User: The target is an HTH-type transcriptional regulator from Verrucomicrobiota.

Target sequence: MPLCPTRLEMVEVTARLCQMLGMPRSAGQIYGLLYLSPHVLGLDEIAESLGISKASASTGTRQLLAWHAVRQVWKQGDRKDYFEAQTDLAEVLRSNYAGFFRPKLENSQRRVGSLLASLESDRKSGAVEREEYQLCKERLESLARLQNRVQKLLPLAENLL

Starting minibinder: SPEEEKKLKKELLGLILGLIFAMQVAIEYFFLENPDLELQKEAEDKLDDFIDAVKSGDDLKTKVKKAGEKAQAFISFVEDLINQ

In silico complex, binder last:
């Protein structure tokens, strides 16, 4: 049977989130499929449900295993490997905090900082008009303030690890 | 009890990490392409409310309850942004 609209949307949401984080879209699709799945799935079932190749399903599943986002499940009397999602999202985030999420947050902060520095260079060289400069500055500084809040949260999280 | 304390710390950690993730999604997925100073200020205020709850002098159980309420408010805010 085809996936219901809700499960299709979940697959697309998690695929987009993975793309945004620089992770493979197929890994996100597999996670979203498994997250709402009523039962464990084998690689053939994953590939068929998503309309992706078995190679893509195998590669994406292996990446999710490495991230502890998916668990391998054994069924008695069956030699196939089956998979289920780790649905405790806090545990997935905790397991990947230092190696993945923290560097991504730091990179995003550096990106906003670089944009602010570039804007100041444009102002000094006359490459930007006064009104445009002020608008860009206000918007970038607001993003930097949001990222500053993240920086206040990091030590609190690290004290709980 | 020590077991209850471990559970509450795990819950608080999950709330903090979830909010960090939600905030990053809001920036990368919405604000970089759809700047809106009023919505960005609202995000700042909701994050400050959460930070205040976590840093309060309350006991751990009260912190988790208050932080959970503030986290839900922020997550709902991010959901509204993405679904526009």
């Amino acid at each position: 049977m085809p996936l219901c609209p809700t499960r299709l949307e979940m697959v697309e949401v998690t695929a987009r989130l993975c793309q945004m984080l620089g992770m493979p879209r197929s890994a996100g699709q597999i996670y979203g499929l498994l997250y709402l799945s009523p039962h464990v799935l084998g690689l053939d079932e994953i590939a068929e449900s998503l309309g992706i190749s078995k190679a893509s399903a195998s590669t994406g599943t292996r990446q999710l295993l490495a991230w502890h986002a998916v668990r391998q499940v054994w069924k008695q009397g069956d030699r196939k490997d089956y998979f289920e999602a780790q649905t405790d999202l806090a545990e997935v985030l905790r397991s990947n905090y230092a190696g993945f999420f923290r560097p991504k947050l730091e990179n995003s902060q550096r990106r906003v900082g670089s944009l602010l520095a570039s804007l100041e260079s444009d102002r000094k060289s006359g490459a930007v008009e006064r009104e445009e400069y002020q608008l860009c500055k206000e918007r970038l500084e607001s993003l930097a303030r949001l990222q500053n809040r993240v920086q206040k949260l990091l030590p609190l999280a690290e004290n709980l690890l | 009890s020590p077991e209850e304390e471990k559970k509450l710390k795990k819950e608080l950690l999950g709330l903090i990490l979830g909010l960090i993730f939600a905030m990053q999604v809001a920036i990368e997925y919405f604000f970089l392409e759809n700047p809106d100073l009023e919505l960005q200020k609202e995000a700042e205020d909701k994050l400050d409310d959460f930070i205040d709850a976590v840093k309060s002098g309350d006991d751990l159980k009260t912190k988790v309850k208050k932080a959970g309420e503030k986290a839900q408010a922020f997550i709902s805010f991010v959901e509204d942004l993405i679904n526009q």

Model: All structures and binding effects discussed here are computed, not measured.

User: With the starting design as the reference, is the Leu17→Ala, Gln24→Phe version a better binder?

Model: No, it's predicted to be a poorer one. In the binder's first helix, Leu17 rests against target Leu93, Arg94 and Tyr97, and the shorter alanine no longer reaches Arg94. Position 24 trades target Leu105 for Leu21 and Ser108, and binder Lys10 loses its salt bridge to target Asp88. Thinner packing at 17 is a plausible cause, though either swap could be responsible.

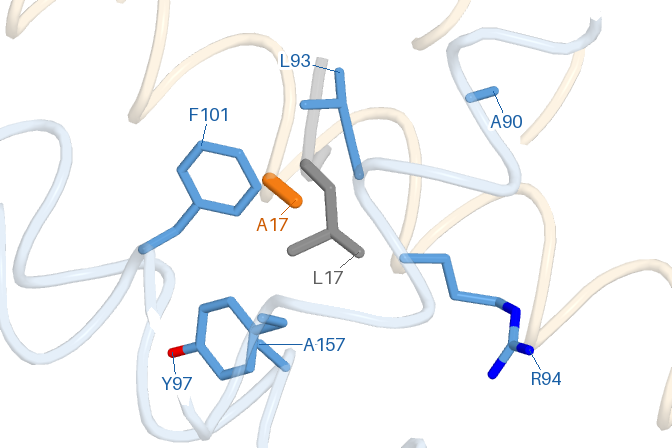
Leu17→Ala near target Leu93, Arg94 and Tyr97, with the old side chain gray, the new one orange and target residues blue. In every panel, a dashed line is a polar contact in that particular model; the text follows the consensus of the predictions, so the two can differ.

User: Rate Met23→Ile with Ile51→Val as a modification.

Model: Neutral, most likely: predicted binding is similar, so the reference stays. Position 23 keeps target Val150 but leaves Leu146. In the second helix, the smaller Val51 keeps target Leu153 but gives up Arg149 and Lys152. Those lost contacts appear dispensable here.

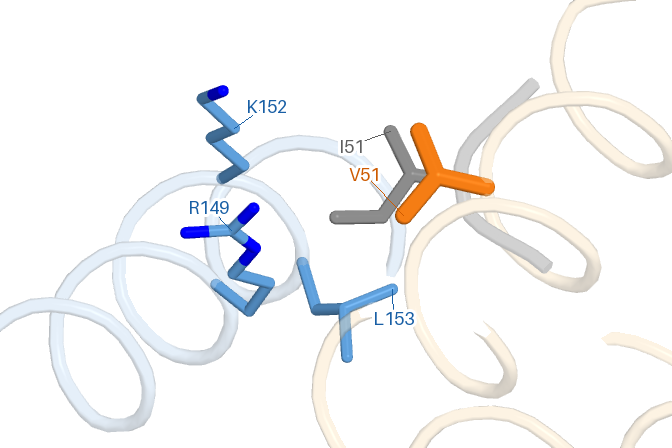
Ile51→Val beside target Arg149, Lys152 and Leu153.

User: Could Leu12→Gly with Glu28→Leu weaken the interaction?

Model: Yes, it is predicted to weaken it greatly. In the reference's first helix, Leu12 touches target Leu160, while Glu28 forms a hydrogen bond with target Ser108 and a salt bridge with Arg111. The variant can't be placed reliably, so any reason is an inference: glycine removes a nonpolar side chain and may loosen the helix, and leucine cannot make those polar bonds.

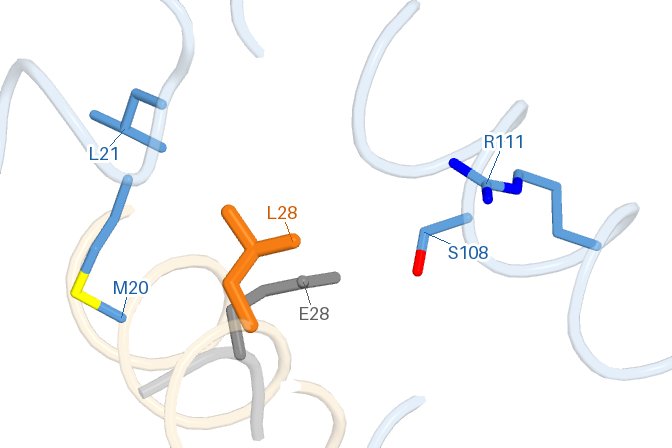
Glu28→Leu with target Met20, Leu21, Ser108 and Arg111.

User: After Leu17→Ser and Val25→Lys, does binding go down?

Model: Yes, predicted binding goes down sharply. Binder Leu17 lies against target Leu93, Arg94 and Tyr97, and Val25, two turns along, grazes target Met20. The variant's contacts are uncertain, but both swaps put polar groups near largely nonpolar surface, where shedding their water is probably costly.

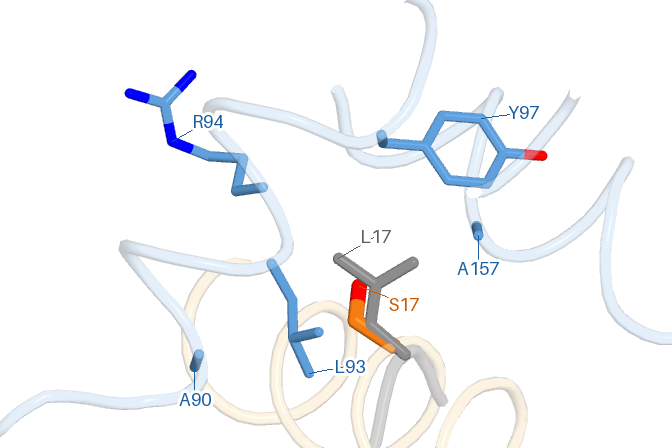
Leu17→Ser, with the variant laid onto the earlier design's pose, near target Leu93, Arg94 and Tyr97.

User: Is Leu13→Thr with Phe31→Tyr an improvement or a regression?

Model: A predicted regression. In the reference's first helix, Leu13 nestles among target Arg94, Ala157, Leu160 and Leu161, and Phe31 meets target Leu143 and Leu146. Each swap brings a hydroxyl to a greasy patch, but no dependable bound structure emerges, and this step can't separate their effects.

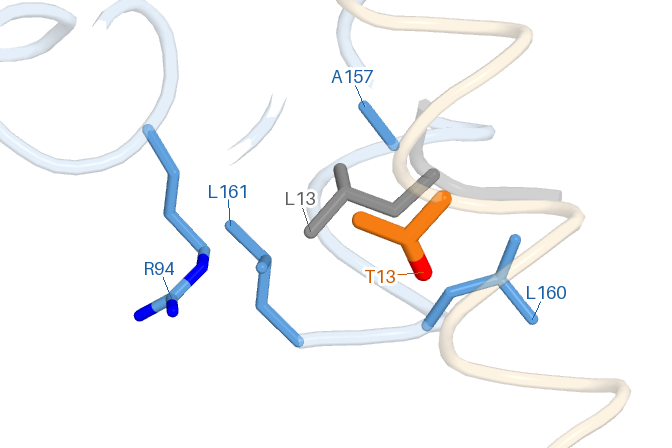
Leu13→Thr among target Arg94, Ala157, Leu160 and Leu161.

User: Say the binder carries Ile16→Phe and Gln24→Met. Gain, loss, or no real change?

Model: A loss, by prediction. Binder Ile16 fits against target Leu153, Leu156 and Ala157, and Gln24 against target Leu105. A rigid ring may be too bulky at 16, or glutamine's amide may matter at 24. How this variant sits is unclear, so both ideas are tentative.

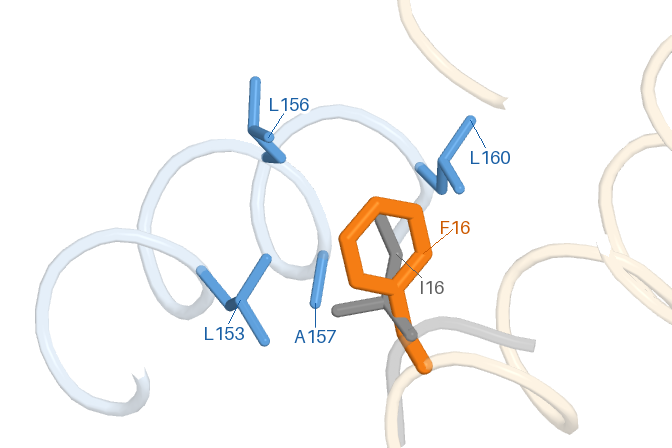
Ile16→Phe facing target Leu153, Leu156 and Ala157.

User: Does the Leu13→Phe, Glu28→Met version bind better than the reference?

Model: No, they're predicted to be on par. Binder Phe13 keeps leucine's partners and adds target Tyr97, while Met28 gives up the bonds to target Ser108 and Arg111 and finds no lasting replacement. Either both swaps are tolerated or a gain offsets a loss.

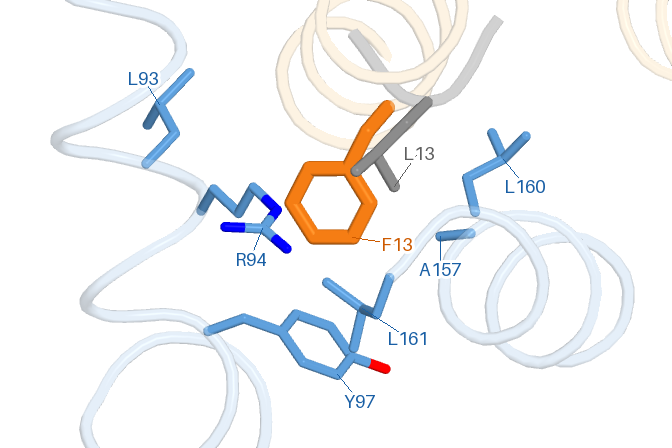
Leu13→Phe near target Arg94, Tyr97, Leu160 and Leu161.

User: How would you rate Leu13→Ile with Ala43→Ile?

Model: Most likely harmful, with a large predicted drop. Ala43, in the binder's second helix, sits against target Leu146, where isoleucine may not have room. Isoleucine at 13 also changes the shape offered to target Leu160 and Leu161. Without a trustworthy model of the complex, neither swap can be singled out.

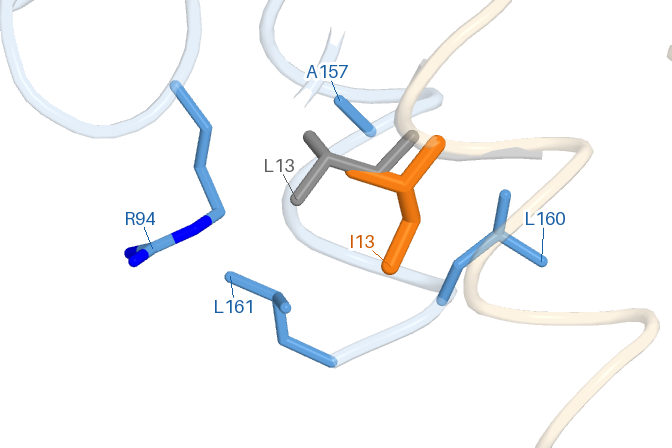
Leu13→Ile beside target Arg94, Ala157, Leu160 and Leu161.

User: Could Leu19→Val with Phe21→Val weaken binding?

Model: Unlikely; the pair is predicted to strengthen it, and this variant becomes the reference. Both lie in the binder's first helix. Leu19 has no stable partner, whereas Val19 just brushes target Leu153. Phe21 touches target Leu21 and Phe101, and Val21 keeps only Phe101. The contacts don't explain the gain, though smaller side chains might let the helix seat more comfortably.

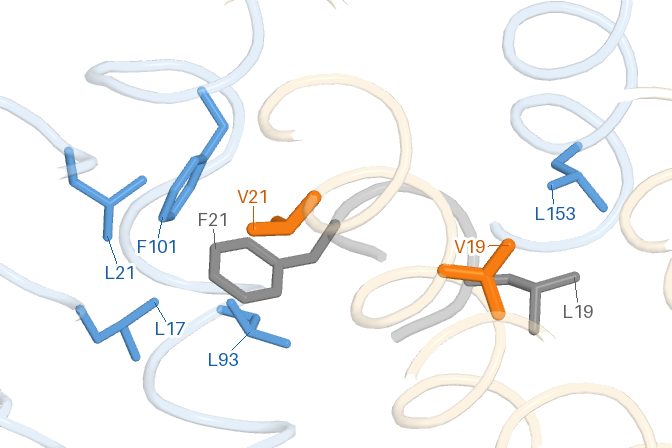
Phe21→Val and Leu19→Val with target Leu21, Phe101 and Leu153.

User: Does binding fall after Phe31→Tyr and Glu79→Ile?

Model: No, it is predicted to rise, and both swaps join the reference. Binder Tyr31 keeps target Leu143, leaves Leu146 and adds Arg111 and Leu115. In the third helix, Ile79 reaches target Val13, where glutamate has no regular contact. Binder Val25 also settles against target Leu17 and Leu21, although Glu28 loses its hydrogen bond to target Ser108. Broader nonpolar packing probably explains the gain. Since Tyr31 is accommodated here, suspicion for the earlier regression shifts toward Leu13→Thr.

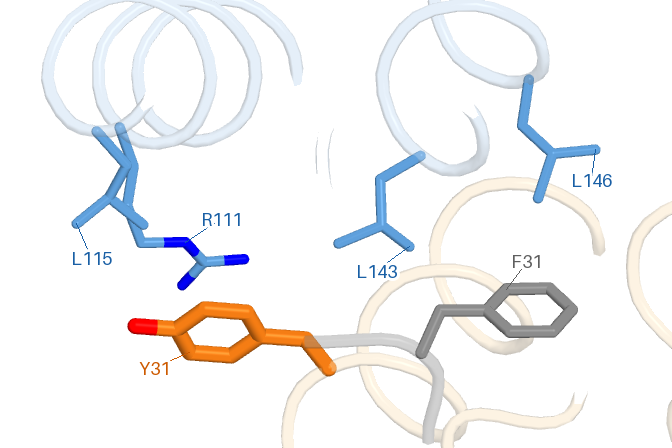
Phe31→Tyr among target Arg111, Leu115, Leu143 and Leu146.

User: Is Lys10→Arg with Met23→Gln an improvement or a regression?

Model: Neither; it is predicted to perform on par, and isn't kept. Binder position 10 switches its salt bridge from target Asp88 to Glu91, but also approaches the like-charged Arg94, which may cancel any benefit. Binder Gln23 touches target Val150 just as methionine does.

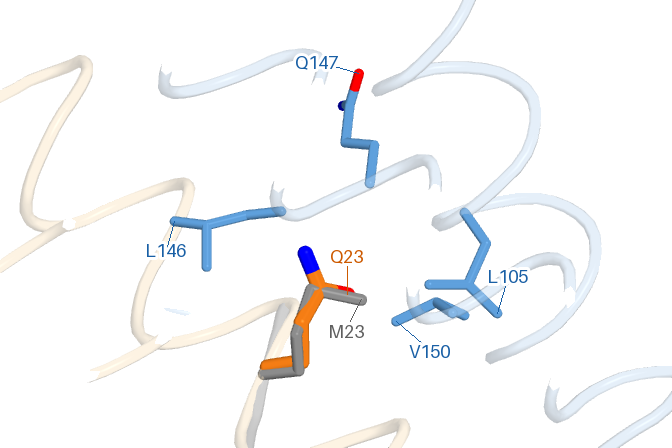
Met23→Gln near target Leu146, Gln147 and Val150.

User: Suppose Leu12→Ala and Glu28→Ile go in. Gain, loss, or no real change?

Model: A predicted loss. Binder Ala12 hardly reaches target Leu160. Ile28 exchanges the salt bridge to target Arg111 for contact with Met20, and binder Tyr31 also leaves Arg111. Both steps that shorten Leu12 fare badly, while the Met28 variant holds level without the bridge, so position 12 is the likelier cause.

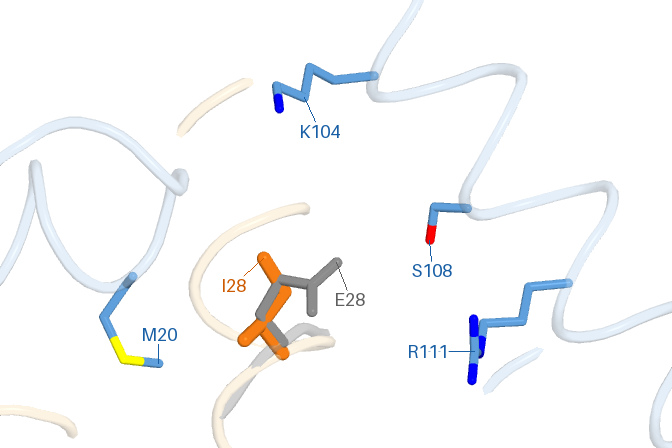
Glu28→Ile with target Met20, Lys104, Ser108 and Arg111.

User: Is the Lys9→Tyr, Glu33→Asp version a better binder?

Model: No, the predictions put it level with the reference. Binder Tyr9 leans on target Leu160 as lysine does. In the binder's loop, the shorter Asp33 loses glutamate's salt bridge to target Arg16, while binder Glu44 gains one with target Arg149. These changes may be minor or may balance out.

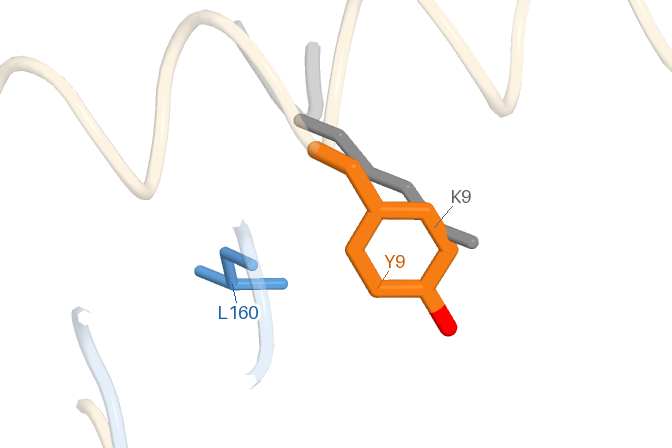
Lys9→Tyr beside target Leu160.

User: Rate Leu13→Val with Glu28→Asp.

Model: Most likely neutral for predicted binding. Binder Val13 holds target Leu160 and Leu161 but loses Arg94 and Ala157, and Asp28 pairs with target Lys104 in place of Arg111. Valine branches near the backbone like threonine and isoleucine, so branching alone can't explain those earlier losses. Threonine's polarity and the bulk of Ile43 are more plausible causes.

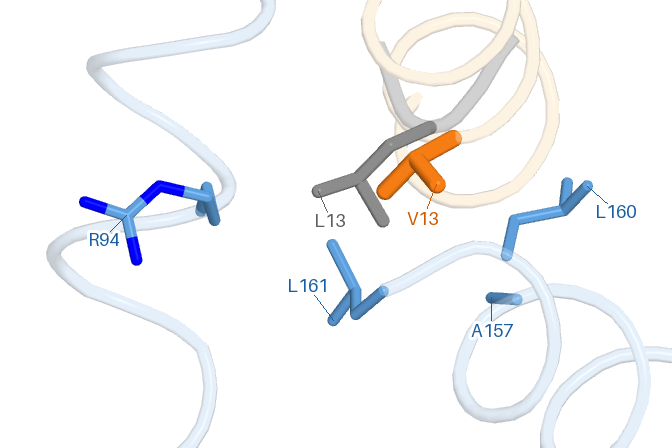
Leu13→Val near target Arg94, Ala157, Leu160 and Leu161.

User: Could Ile20→Met with Pro35→Gln weaken the interaction?

Model: Unlikely; it is expected to stay similar, and the reference stands. Binder Met20 retains target Leu105 and Leu153 and adds Leu154, suggesting that this leucine patch accepts either nonpolar side chain. In the loop, Gln35 meets target Arg139 as proline does.

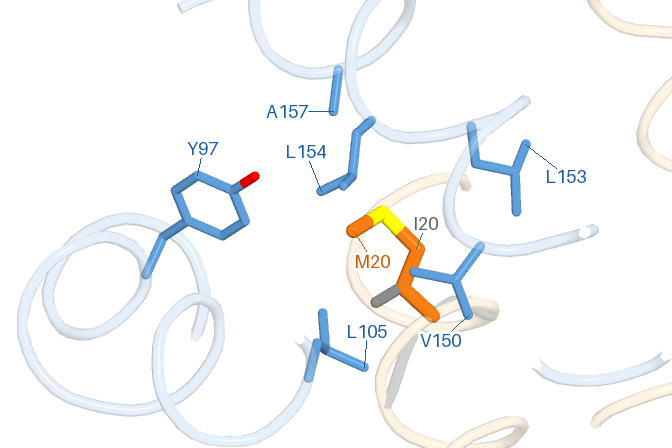
Ile20→Met among target Leu105, Leu153 and Leu154.

User: After Met23→Gly and Leu37→Asp, does binding go down?

Model: No, predicted binding goes up by a large margin, making this the reference. Both positions actually lose contact: Gly23 only skims target Val150, and Asp37, in the second helix, gives up leucine's packing against target Glu138 and Arg139. Elsewhere, binder Val19, Ile20 and Asp48 gain packing against target Leu153, Leu154 and Arg149, respectively. Removing methionine may let the helices settle closer, and aspartate may suit an exposed edge, but neither swap is tested alone.

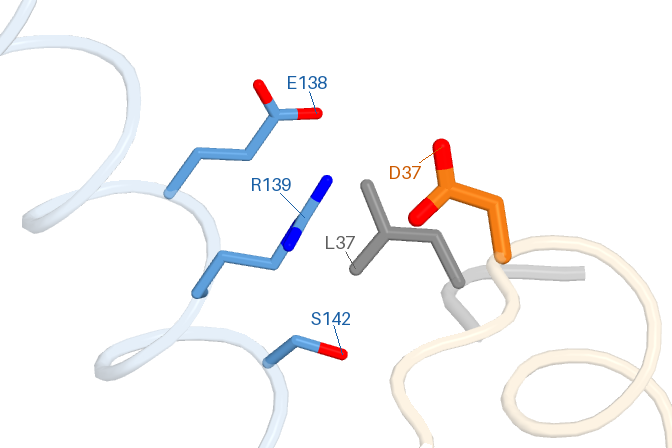
Leu37→Asp near target Glu138, Arg139 and Ser142.

User: Which design is best overall?

Model: This last reference, which is predicted to bind far better than the start. It carries Leu19→Val, Phe21→Val, Met23→Gly, Phe31→Tyr, Leu37→Asp and Glu79→Ile.

Final sequence: SPEEEKKLKKELLGLILGVIVAGQVAIEYFYLENPDDELQKEAEDKLDDFIDAVKSGDDLKTKVKKAGEKAQAFISFVIDLINQ

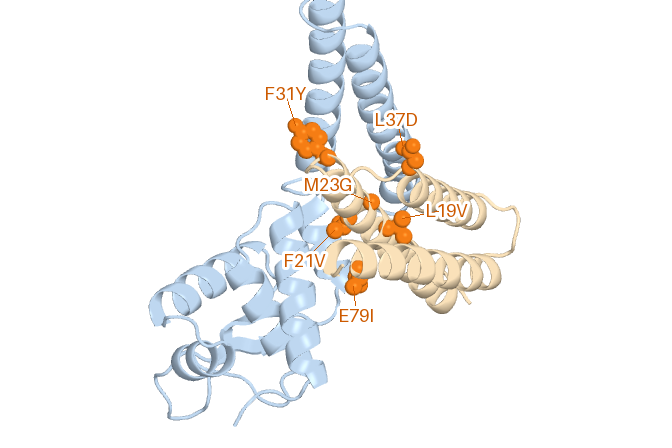
The final complex, with the target pale blue, the binder pale orange and side chains that differ from the start as orange spheres.

User: What does this target want from a binder?

Model: The predictions favor a nonpolar face on the binder's first helix. Leu12, Leu13 and Ile16 cover the target stretch from Leu153 to Leu161, Leu17 meets target Leu93 and Tyr97, and Ile20 meets target Leu105 and Leu153. Valines at 21 and 25 lie against target Leu21, Tyr31 reaches target Leu115 and Leu143, and Ile79 extends the surface to target Val13. Around this core, binder Glu28, Glu44 and Asp48 pair with target Arg111, Arg145 and Arg149, and Gln24 hydrogen-bonds to target Ser108.

Bigger isn't always better: the favored binder has small residues at 19, 21 and 23 and aspartate at 37. Because the swaps come in pairs, rules for single positions remain inferences. Still, the predictions favor keeping leucine at 12 and 17 and glutamine at 24, and avoiding polar side chains at 13, 17 and 25 or extra bulk at 16 and 43.